# Mutating a minibinder against tubulin-specific chaperone A

The target was tubulin-specific chaperone A from Trypanosomatidae.

Target sequence: MSDSTEPTNRFASNLRQTEAPNEKTLRIKVSSLKRTIKDLEFAKREVEREQQRLEGYRQNDSDRVSQQAKVLDEAKMMVPDSVNRIMASLKDLSSYLEKEGSTVSNEELLELARAAISDGQAAVA

Starting binder: MDDDDDDEVIADDIEIMLLQLGEILDRSEYILQYFERLRKTGPGPEDYEERIVFLRESIIEWLIDAEELYRLIERIRELLRKRR

Computed backbone of the complex, before any changes:
Amino acid sequence: MSDSTEPTNRFASNLRQTEAPNEKTLRIKVSSLKRTIKDLEFAKREVEREQQRLEGYRQNDSDRVSQQAKVLDEAKMMVPDSVNRIMASLKDLSSYLEKEGSTVSNEELLELARAAISDGQAAVA
Amino acid sequence: MDDDDDDEVIADDIEIMLLQLGEILDRSEYILQYFERLRKTGPGPEDYEERIVFLRESIIEWLIDAEELYRLIERIRELLRKRR
């Protein structure tokens, strides 16, 4: 059970001030991957929203249909861009773990890294 | 602590600074890309809350990365001060 507020206190990261350099590097790469996964989820939701808006304009014979179709196309392009960013971050984190993972003694961080890799792989599967 | 140990700590901190700077730049590019898309679409009442939350979270992640960089710079300043 977490005792943090509903949005996590970002300055709780003060605990990282005592981390060894390899642990700091690993935590940054884990955070980067988790951000790219969130970006993909947001991009997919944006596509759903812009599709619903387009359908609404079509049902009302709106003169905005043509412009909204272009907006939807742009939102759709963000999805493969986000997938590419996840794949790049997955490669970066996985390579780091392969080369430096044995030097990391923080087992909780190693589990976070492995979970993030699993989540990223599932997201792009 | 001898000079070799201090040099190693400073080198490690510089590598982490470069990684953090890379994350800051990548996040800035993503935020600008999203702002550009918002400029084209305009505000909509149905998606206002989720878009604001996403922007807030993205900016906060940017600020966290920037603060970590600042702390690393402060550490390097302190180590260099001790070498005198």

All structures and mutational effects described here were inferred from computer predictions rather than measured.

## Step 1: Y30R

Y30, in the binder's first helix, lay against target D39 and R85. Once it became arginine, binding was expected to increase greatly, and the variant became the parent, the best design so far and the basis for further mutations.

R30 kept both contacts, adding a salt bridge to target D39 and a hydrogen bond to S82, while binder Y34 also hydrogen-bonded to D39. These polar interactions probably outweighed repulsion from target R85.

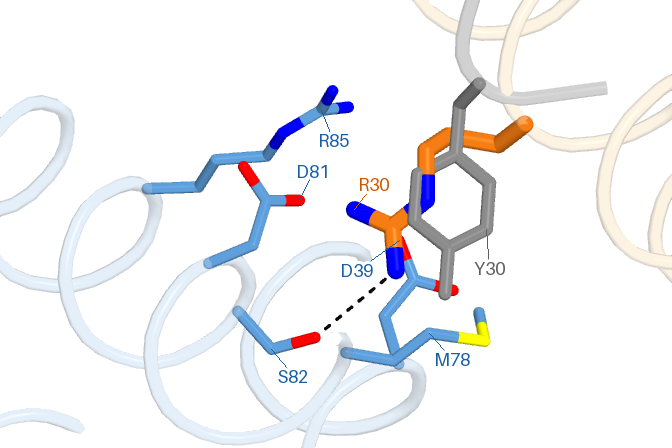
Y30R beside target D39, S82 and R85, with the old side chain gray, the new one orange and target residues blue. In every panel, a dashed line is a polar contact in that particular model; some don't hold up in repeat predictions, and the text doesn't count them.

## Step 2: D12V, R27Q and R37K

In the first helix, D12 touched target P21, R27 lay against R35 and paired with D39, and R37 paired with E46 and E50 while touching A75 and M78. Judged against the parent, the variant's predicted hold was neither firmer nor looser, and it was set aside.

V12 still touched target P21, Q27 retained only R35, and K37 only E46. Relief of the repulsion between binder R27 and target R35 may have offset the lost salt bridges.

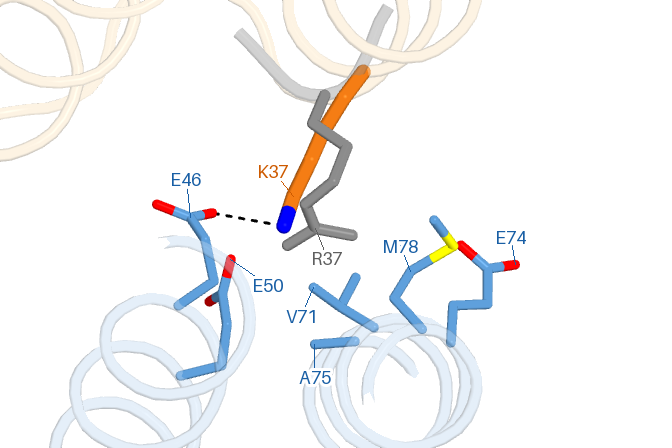
R37K near target E46, E50, A75 and M78.

## Step 3: D13W

D13, early in the first helix, had no steady contact with the target. With tryptophan there, the model suggested, the target would be held equally tightly, so the parent stayed.

W13 rested against target A20, P21 and K24. An indole ring suits proline and the hydrocarbon stem of lysine, but here the added contact brought no evident advantage.

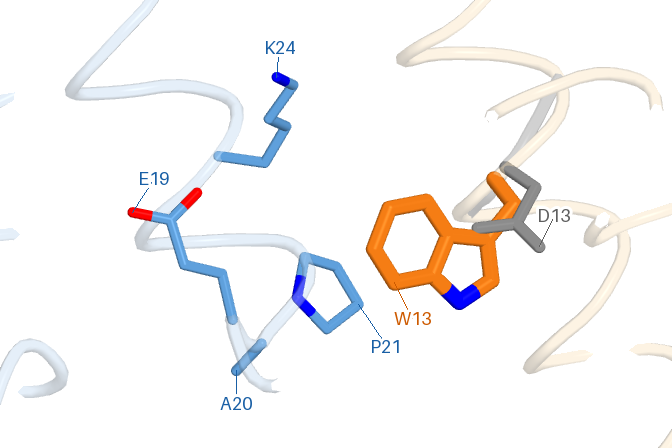
D13W beside target A20, P21 and K24.

## Step 4: R30A, D47E and E68Y

R30 bonded to target D39 and S82. In the second helix, D47 touched target R49 and paired with R53, and E68 grazed R16. With these mutations, the computed hold loosened sharply, and they were discarded.

A30 lost steady contact, E47 kept target R49 but not R53, and Y68 settled against K24 and I28. Binder Y34 also lost its hydrogen bond. Undoing the interactions from step 1 was a plausible cause, though R30A was not tested alone.

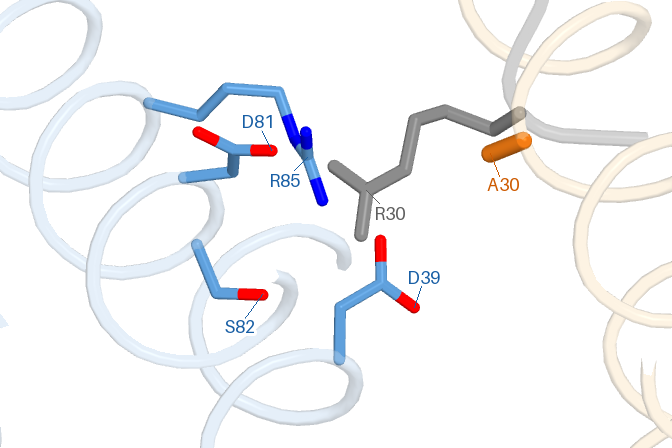
R30A near target D39, S82 and R85.

## Step 5: I16V, E50D and F54M

I16, in the first helix, touched target P21 and K24. In the second, E50 paired with target R45 and R49, and F54 lay against F42. Recognition of the target was predicted to improve with these mutations, and the variant became the parent.

V16 kept its contacts. The shorter D50 preserved both salt bridges and pressed against target F42 and R49, while the flexible M54 touched K38 and F42. A better fit around F42 may have helped, but no mutation could be credited individually. Binder R30 lost its bonds to target D39 and S82, so these were apparently not indispensable.

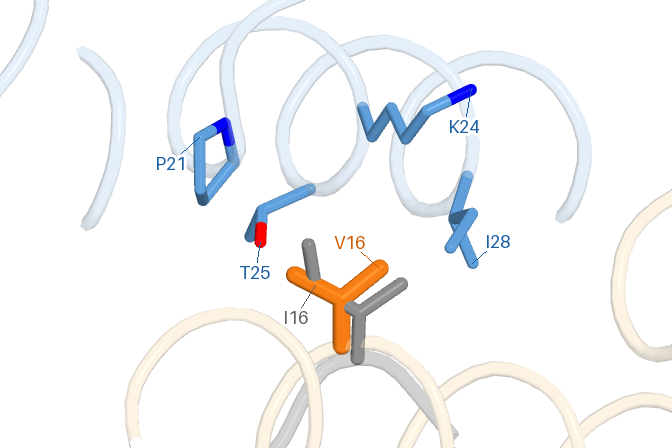
I16V beside target P21, K24, T25 and I28.

## Step 6: G44A, D47Y and L79Y

G44, in the loop between the helices, skimmed target R53. In the second helix, D47 paired with target R49 and R53, and L79 had no steady partner. Binding of this variant was expected to fall far below the parent's, and it was dropped.

The model could not place it reliably on the target. Removing a carboxylate from between arginines may have been costly, but there were no trustworthy contacts to confirm this.

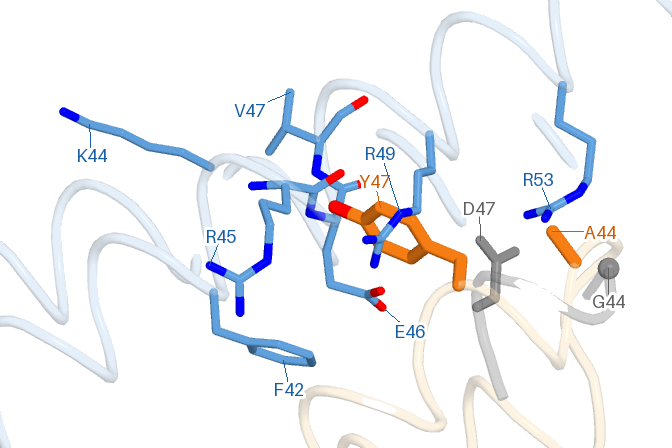
D47Y and G44A near target R45, R49 and R53, with the variant laid onto the parent's pose.

## Step 7: D13W, P43G and E61D

D13 now grazed target P21, and P43, in the loop, grazed R53. E61, in the second helix, paired with target R35 and K38. Compared with the parent, the variant had a firmer predicted hold, and it became the new parent.

W13 covered target E19, A20, P21 and K24, G43 still skimmed R53, and D61 kept only R35. Since D13W alone had made no difference earlier, the gain may have come from its companions or depended on the changed background.

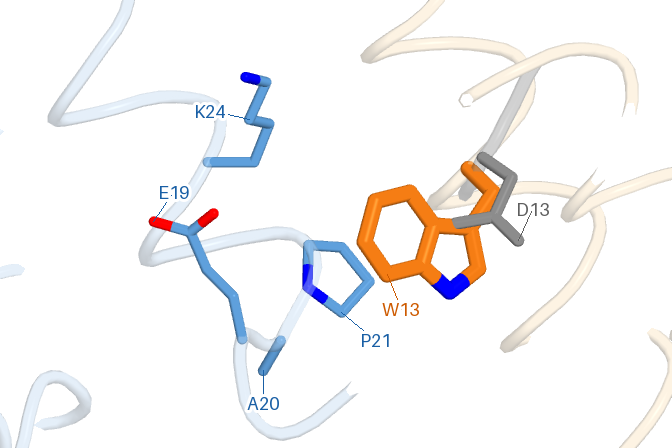
D13W beside target E19, A20, P21 and K24.

## Step 8: R51A

R51, in the second helix, lay against target F42 and formed salt bridges with E46 and E50. Were alanine adopted, the model indicated, the target would be held far more weakly, so arginine stayed.

A51 made no steady contact, and the binder shifted on the target. Arginine probably served as an anchor, its long stem meeting the aromatic ring and its charged tip the glutamates.

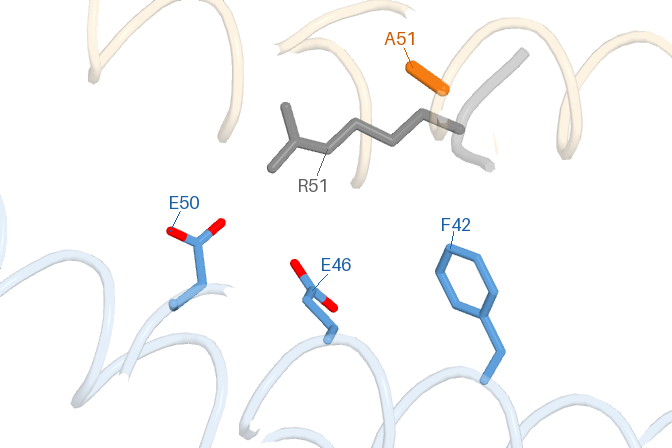
R51A near target F42, E46 and E50.

## Step 9: V16F

V16 sat in the first helix against target P21 and K24. With phenylalanine, the modelled hold loosened, and valine was retained.

F16 left target P21 and lay against K24, T25 and I28, while neighbouring binder L19 lost contact with K29. The ring may have been too bulky for a site that accommodated isoleucine and valine.

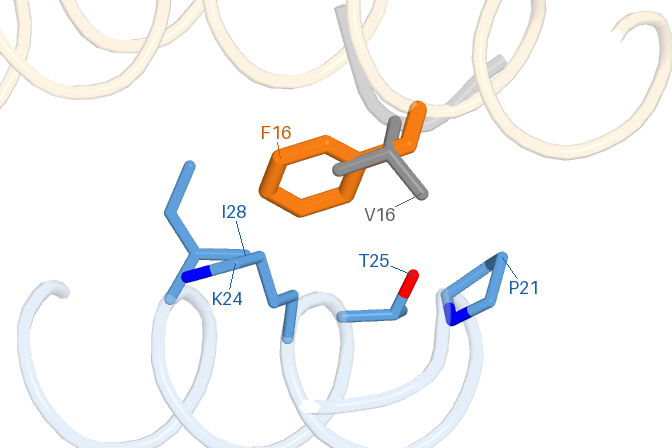
V16F among target P21, K24, T25 and I28.

## Step 10: D26Q, R27D and Q33M

In the first helix, D26 had no steady partner, R27 paired with target D39 beside R35, and Q33 brushed M78 and R85. Recognition was predicted to continue essentially unaltered, and the parent was kept.

Q26 grazed target S32, and M33 grazed D39 and R85. D27 paired with target R35, while binder R30 took over the salt bridge to D39. This exchange of partners may have cushioned the charge reversal.

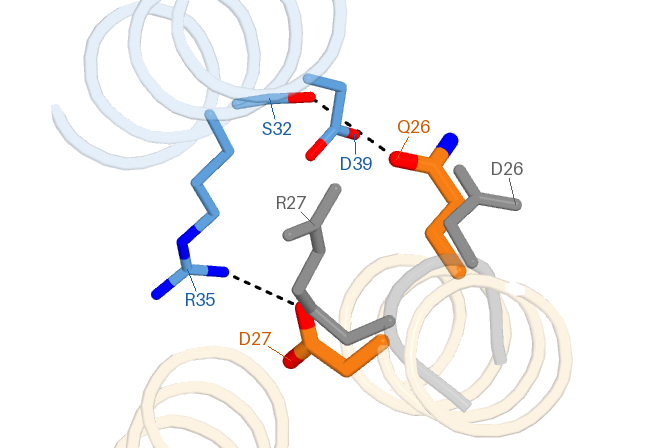
R27D and D26Q near target S32, R35 and D39.

## Step 11: K40R

K40, at the end of the first helix, made no steady target contact. With arginine in its place, binding was expected to stay level, and the mutation was not kept.

R40 formed a salt bridge with target E74. Such pairs at an interface's edge compete with water, which may explain the lack of benefit.

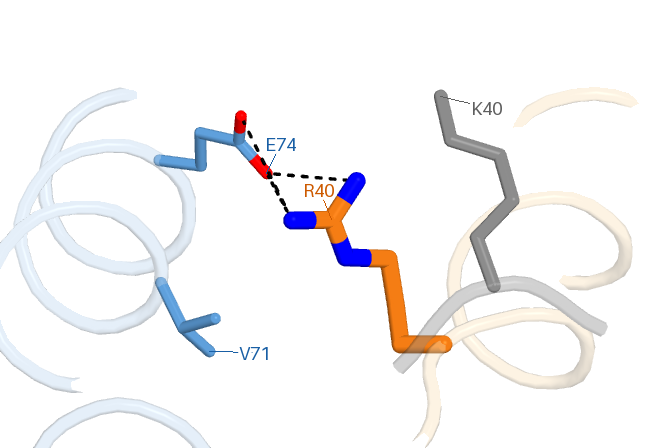
K40R near target V71 and E74.

## Step 12: E78K

E78, late in the second helix, had no lasting contact with the target. Against the parent, the lysine variant's computed hold was no firmer and no looser, so the parent stood.

K78 also found no partner, suggesting that this position lay outside the interface.

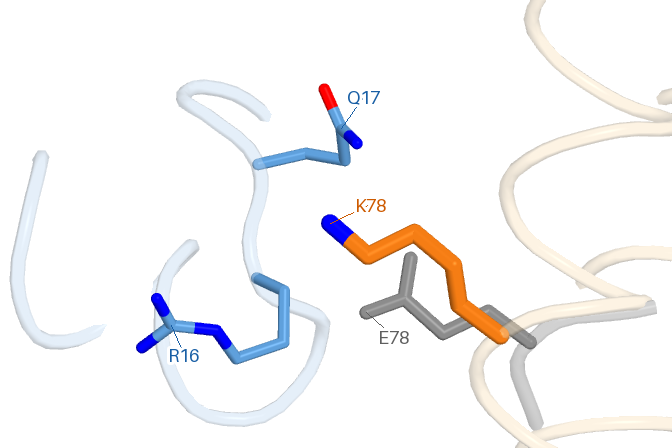
E78K with target R16 and Q17.

## Step 13: E67D, R75T and E78D

In the second helix, E67 touched target F11 and paired with R10, R75 brushed Q17 and E19, and E78 was free. The prediction was that the target would be held about as tightly after these mutations, which were not adopted.

None of the new side chains made steady contact. The target loop carrying R10 and F11 therefore seemed to contribute little.

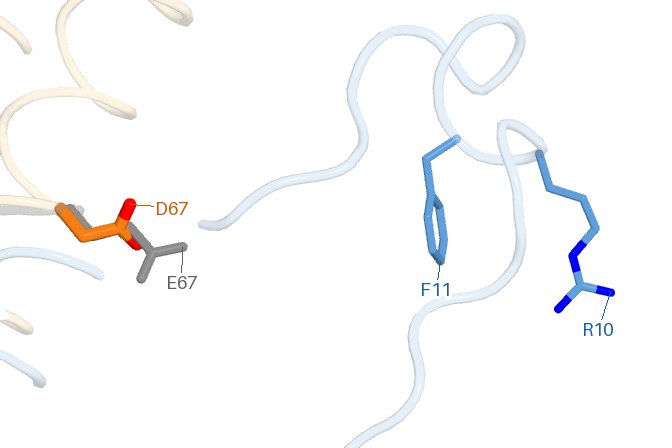
E67D near target R10 and F11.

## Step 14: L19A, E23Q and E78R

In the first helix, L19 rested on target T25, I28 and K29, and E23 touched I28 and hydrogen-bonded to S32. E78 remained free. With these mutations, the predicted hold slackened, and the variant was rejected.

A19 reached only target I28, Q23 hydrogen-bonded to R35 and the I28 backbone, and R78 found no partner. Lost hydrophobic packing at position 19 was a likely cause, although E23Q could also have contributed.

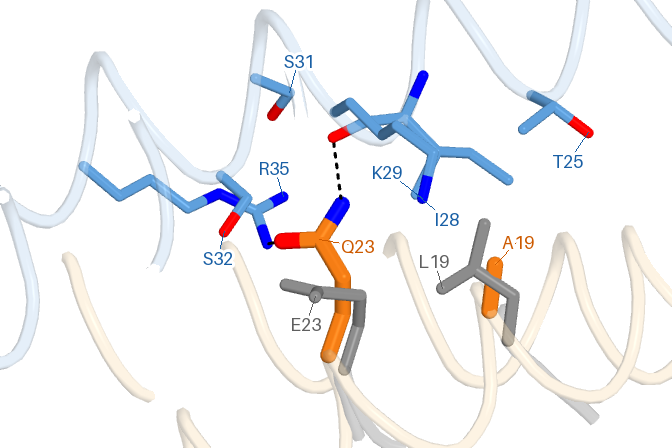
E23Q and L19A beside target T25, I28, K29, S32 and R35.

## Step 15: R27E

R27, midway along the first helix, lay against target R35 and paired with D39. Should it become glutamate, recognition was predicted to deteriorate severely, so the parent was unchanged.

E27 paired with target R35 but brought negative charge close to D39. Charge alone could not explain the loss, because R27D had been tolerated in step 10. Glutamate's longer reach may have mattered, as may the absence of a compensating bridge from binder R30 to target D39.

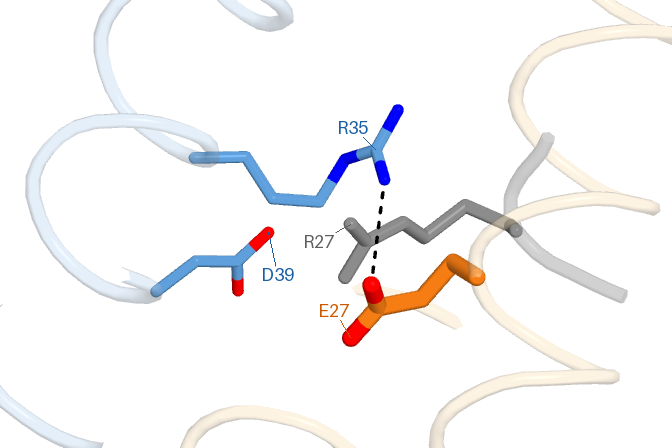
R27E near target R35 and D39.

## Step 16: G44P

The loop residue G44 made only glancing contact with target R53. Once it became proline, binding was expected to match the parent's, and the mutation was left behind.

P44 skimmed target R53 just as lightly. The loop apparently tolerated a stiffer backbone here.

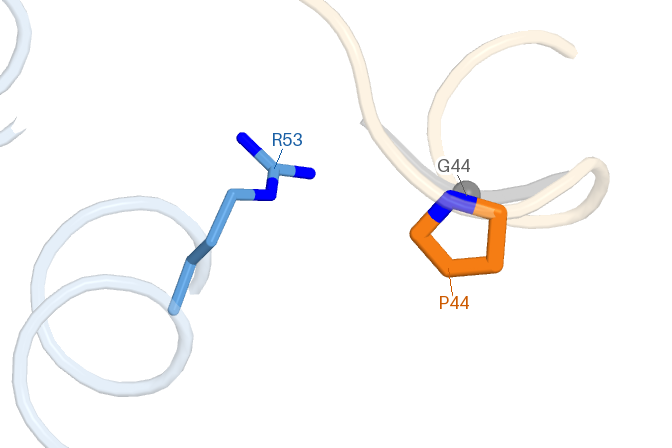
G44P near target R53.

## Step 17: D50M, R51N and D65G

In the second helix, D50 paired with target R45 and R49, R51 with E46 and E50, and D65 with R35. Relative to the parent, the variant's modelled hold was looser, and it was discarded.

M50 lay against target F42, R45 and R49, N51 only brushed F42 and E46, and G65 lost contact. Hydrophobic packing seemingly could not replace the missing salt bridges. The result agreed with R51A, though glycine may also have weakened the helix.

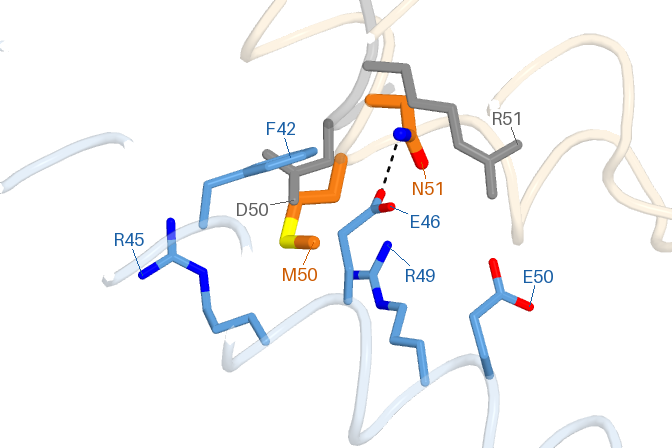
D50M and R51N near target F42, R45, E46, R49 and E50.

## Step 18: L19E, G43Y and D47K

L19 rested on target T25, I28 and K29, G43 grazed R53 from the loop, and D47 paired with R53. Were these mutations adopted, the target was predicted to be held much more weakly, so the parent remained.

No dependable binding arrangement emerged. A charge against target I28 and a lysine facing R53 were both plausible liabilities, but their effects could not be separated.

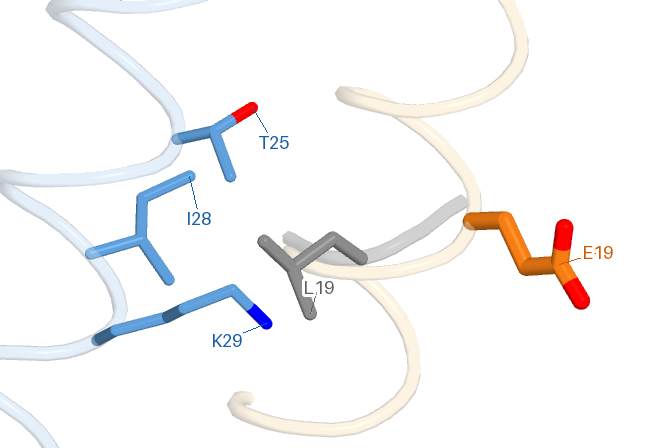
L19E near target T25, I28 and K29, with the variant laid onto the parent's pose.

## Step 19: R30E, E46I and R71K

R30 sat near target R85. In the second helix, E46 touched target R49, and R71 brushed R10, F11 and L15. With these mutations, the computed hold loosened drastically, and they were rejected.

The model settled on no reliable complex, leaving the cause uncertain. One possibility was repulsion between binder E30 and target D39.

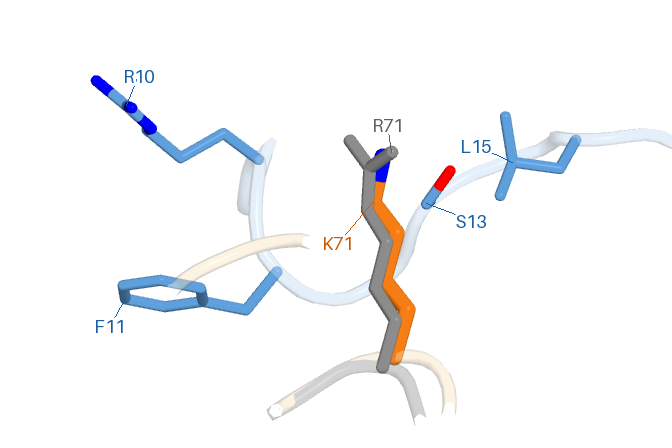
R71K near target R10, F11 and L15, with the variant laid onto the parent's pose.

## The final design

The best design came from step 7 and carried D13W, I16V, Y30R, P43G, E50D, F54M and E61D. Its interface was modelled with confidence, and it was predicted to bind far better than the starting design.

Final binder: MDDDDDDEVIADWIEVMLLQLGEILDRSERILQYFERLRKTGGGPEDYEDRIVMLRESIIDWLIDAEELYRLIERIRELLRKRR

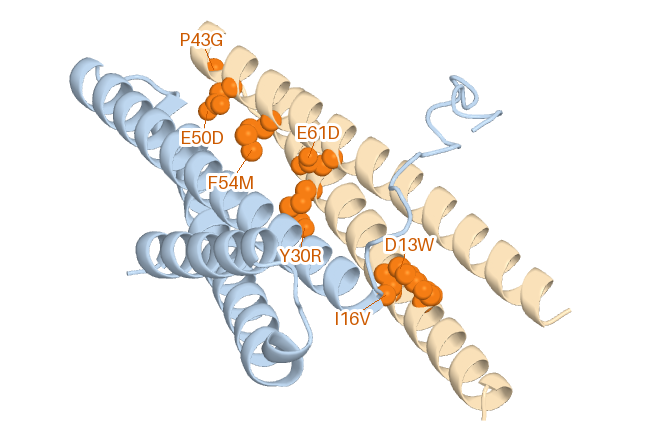
The whole final complex, with the target pale blue, the binder pale orange and side chains that differ from the start as orange spheres.

## What the target wants from a binder

The predictions favored charge matching around target F42. Binder R51, facing target E46 and E50, had the clearest support as an anchor. The better designs also kept acidic residues at 47 and 50 for target R45, R49 and R53, and a hydrophobic residue at 54 for F42. Arginine was preferred to tyrosine at 30, near target D39 and R85, while carboxylates at 61 and 65 met R35.

Along target P21 to K29, the predictions favored a compact aliphatic residue at binder position 16 and leucine at 19. Tryptophan fitted at 13, though it gave no gain alone. Changes at 40, 44, 67, 75 and 78 could be tolerated but offered no predicted benefit.

The single mutations to avoid were R51A, R27E and V16F. Replacing L19, R30 or D47 also looked risky, although that evidence came only from combined mutations.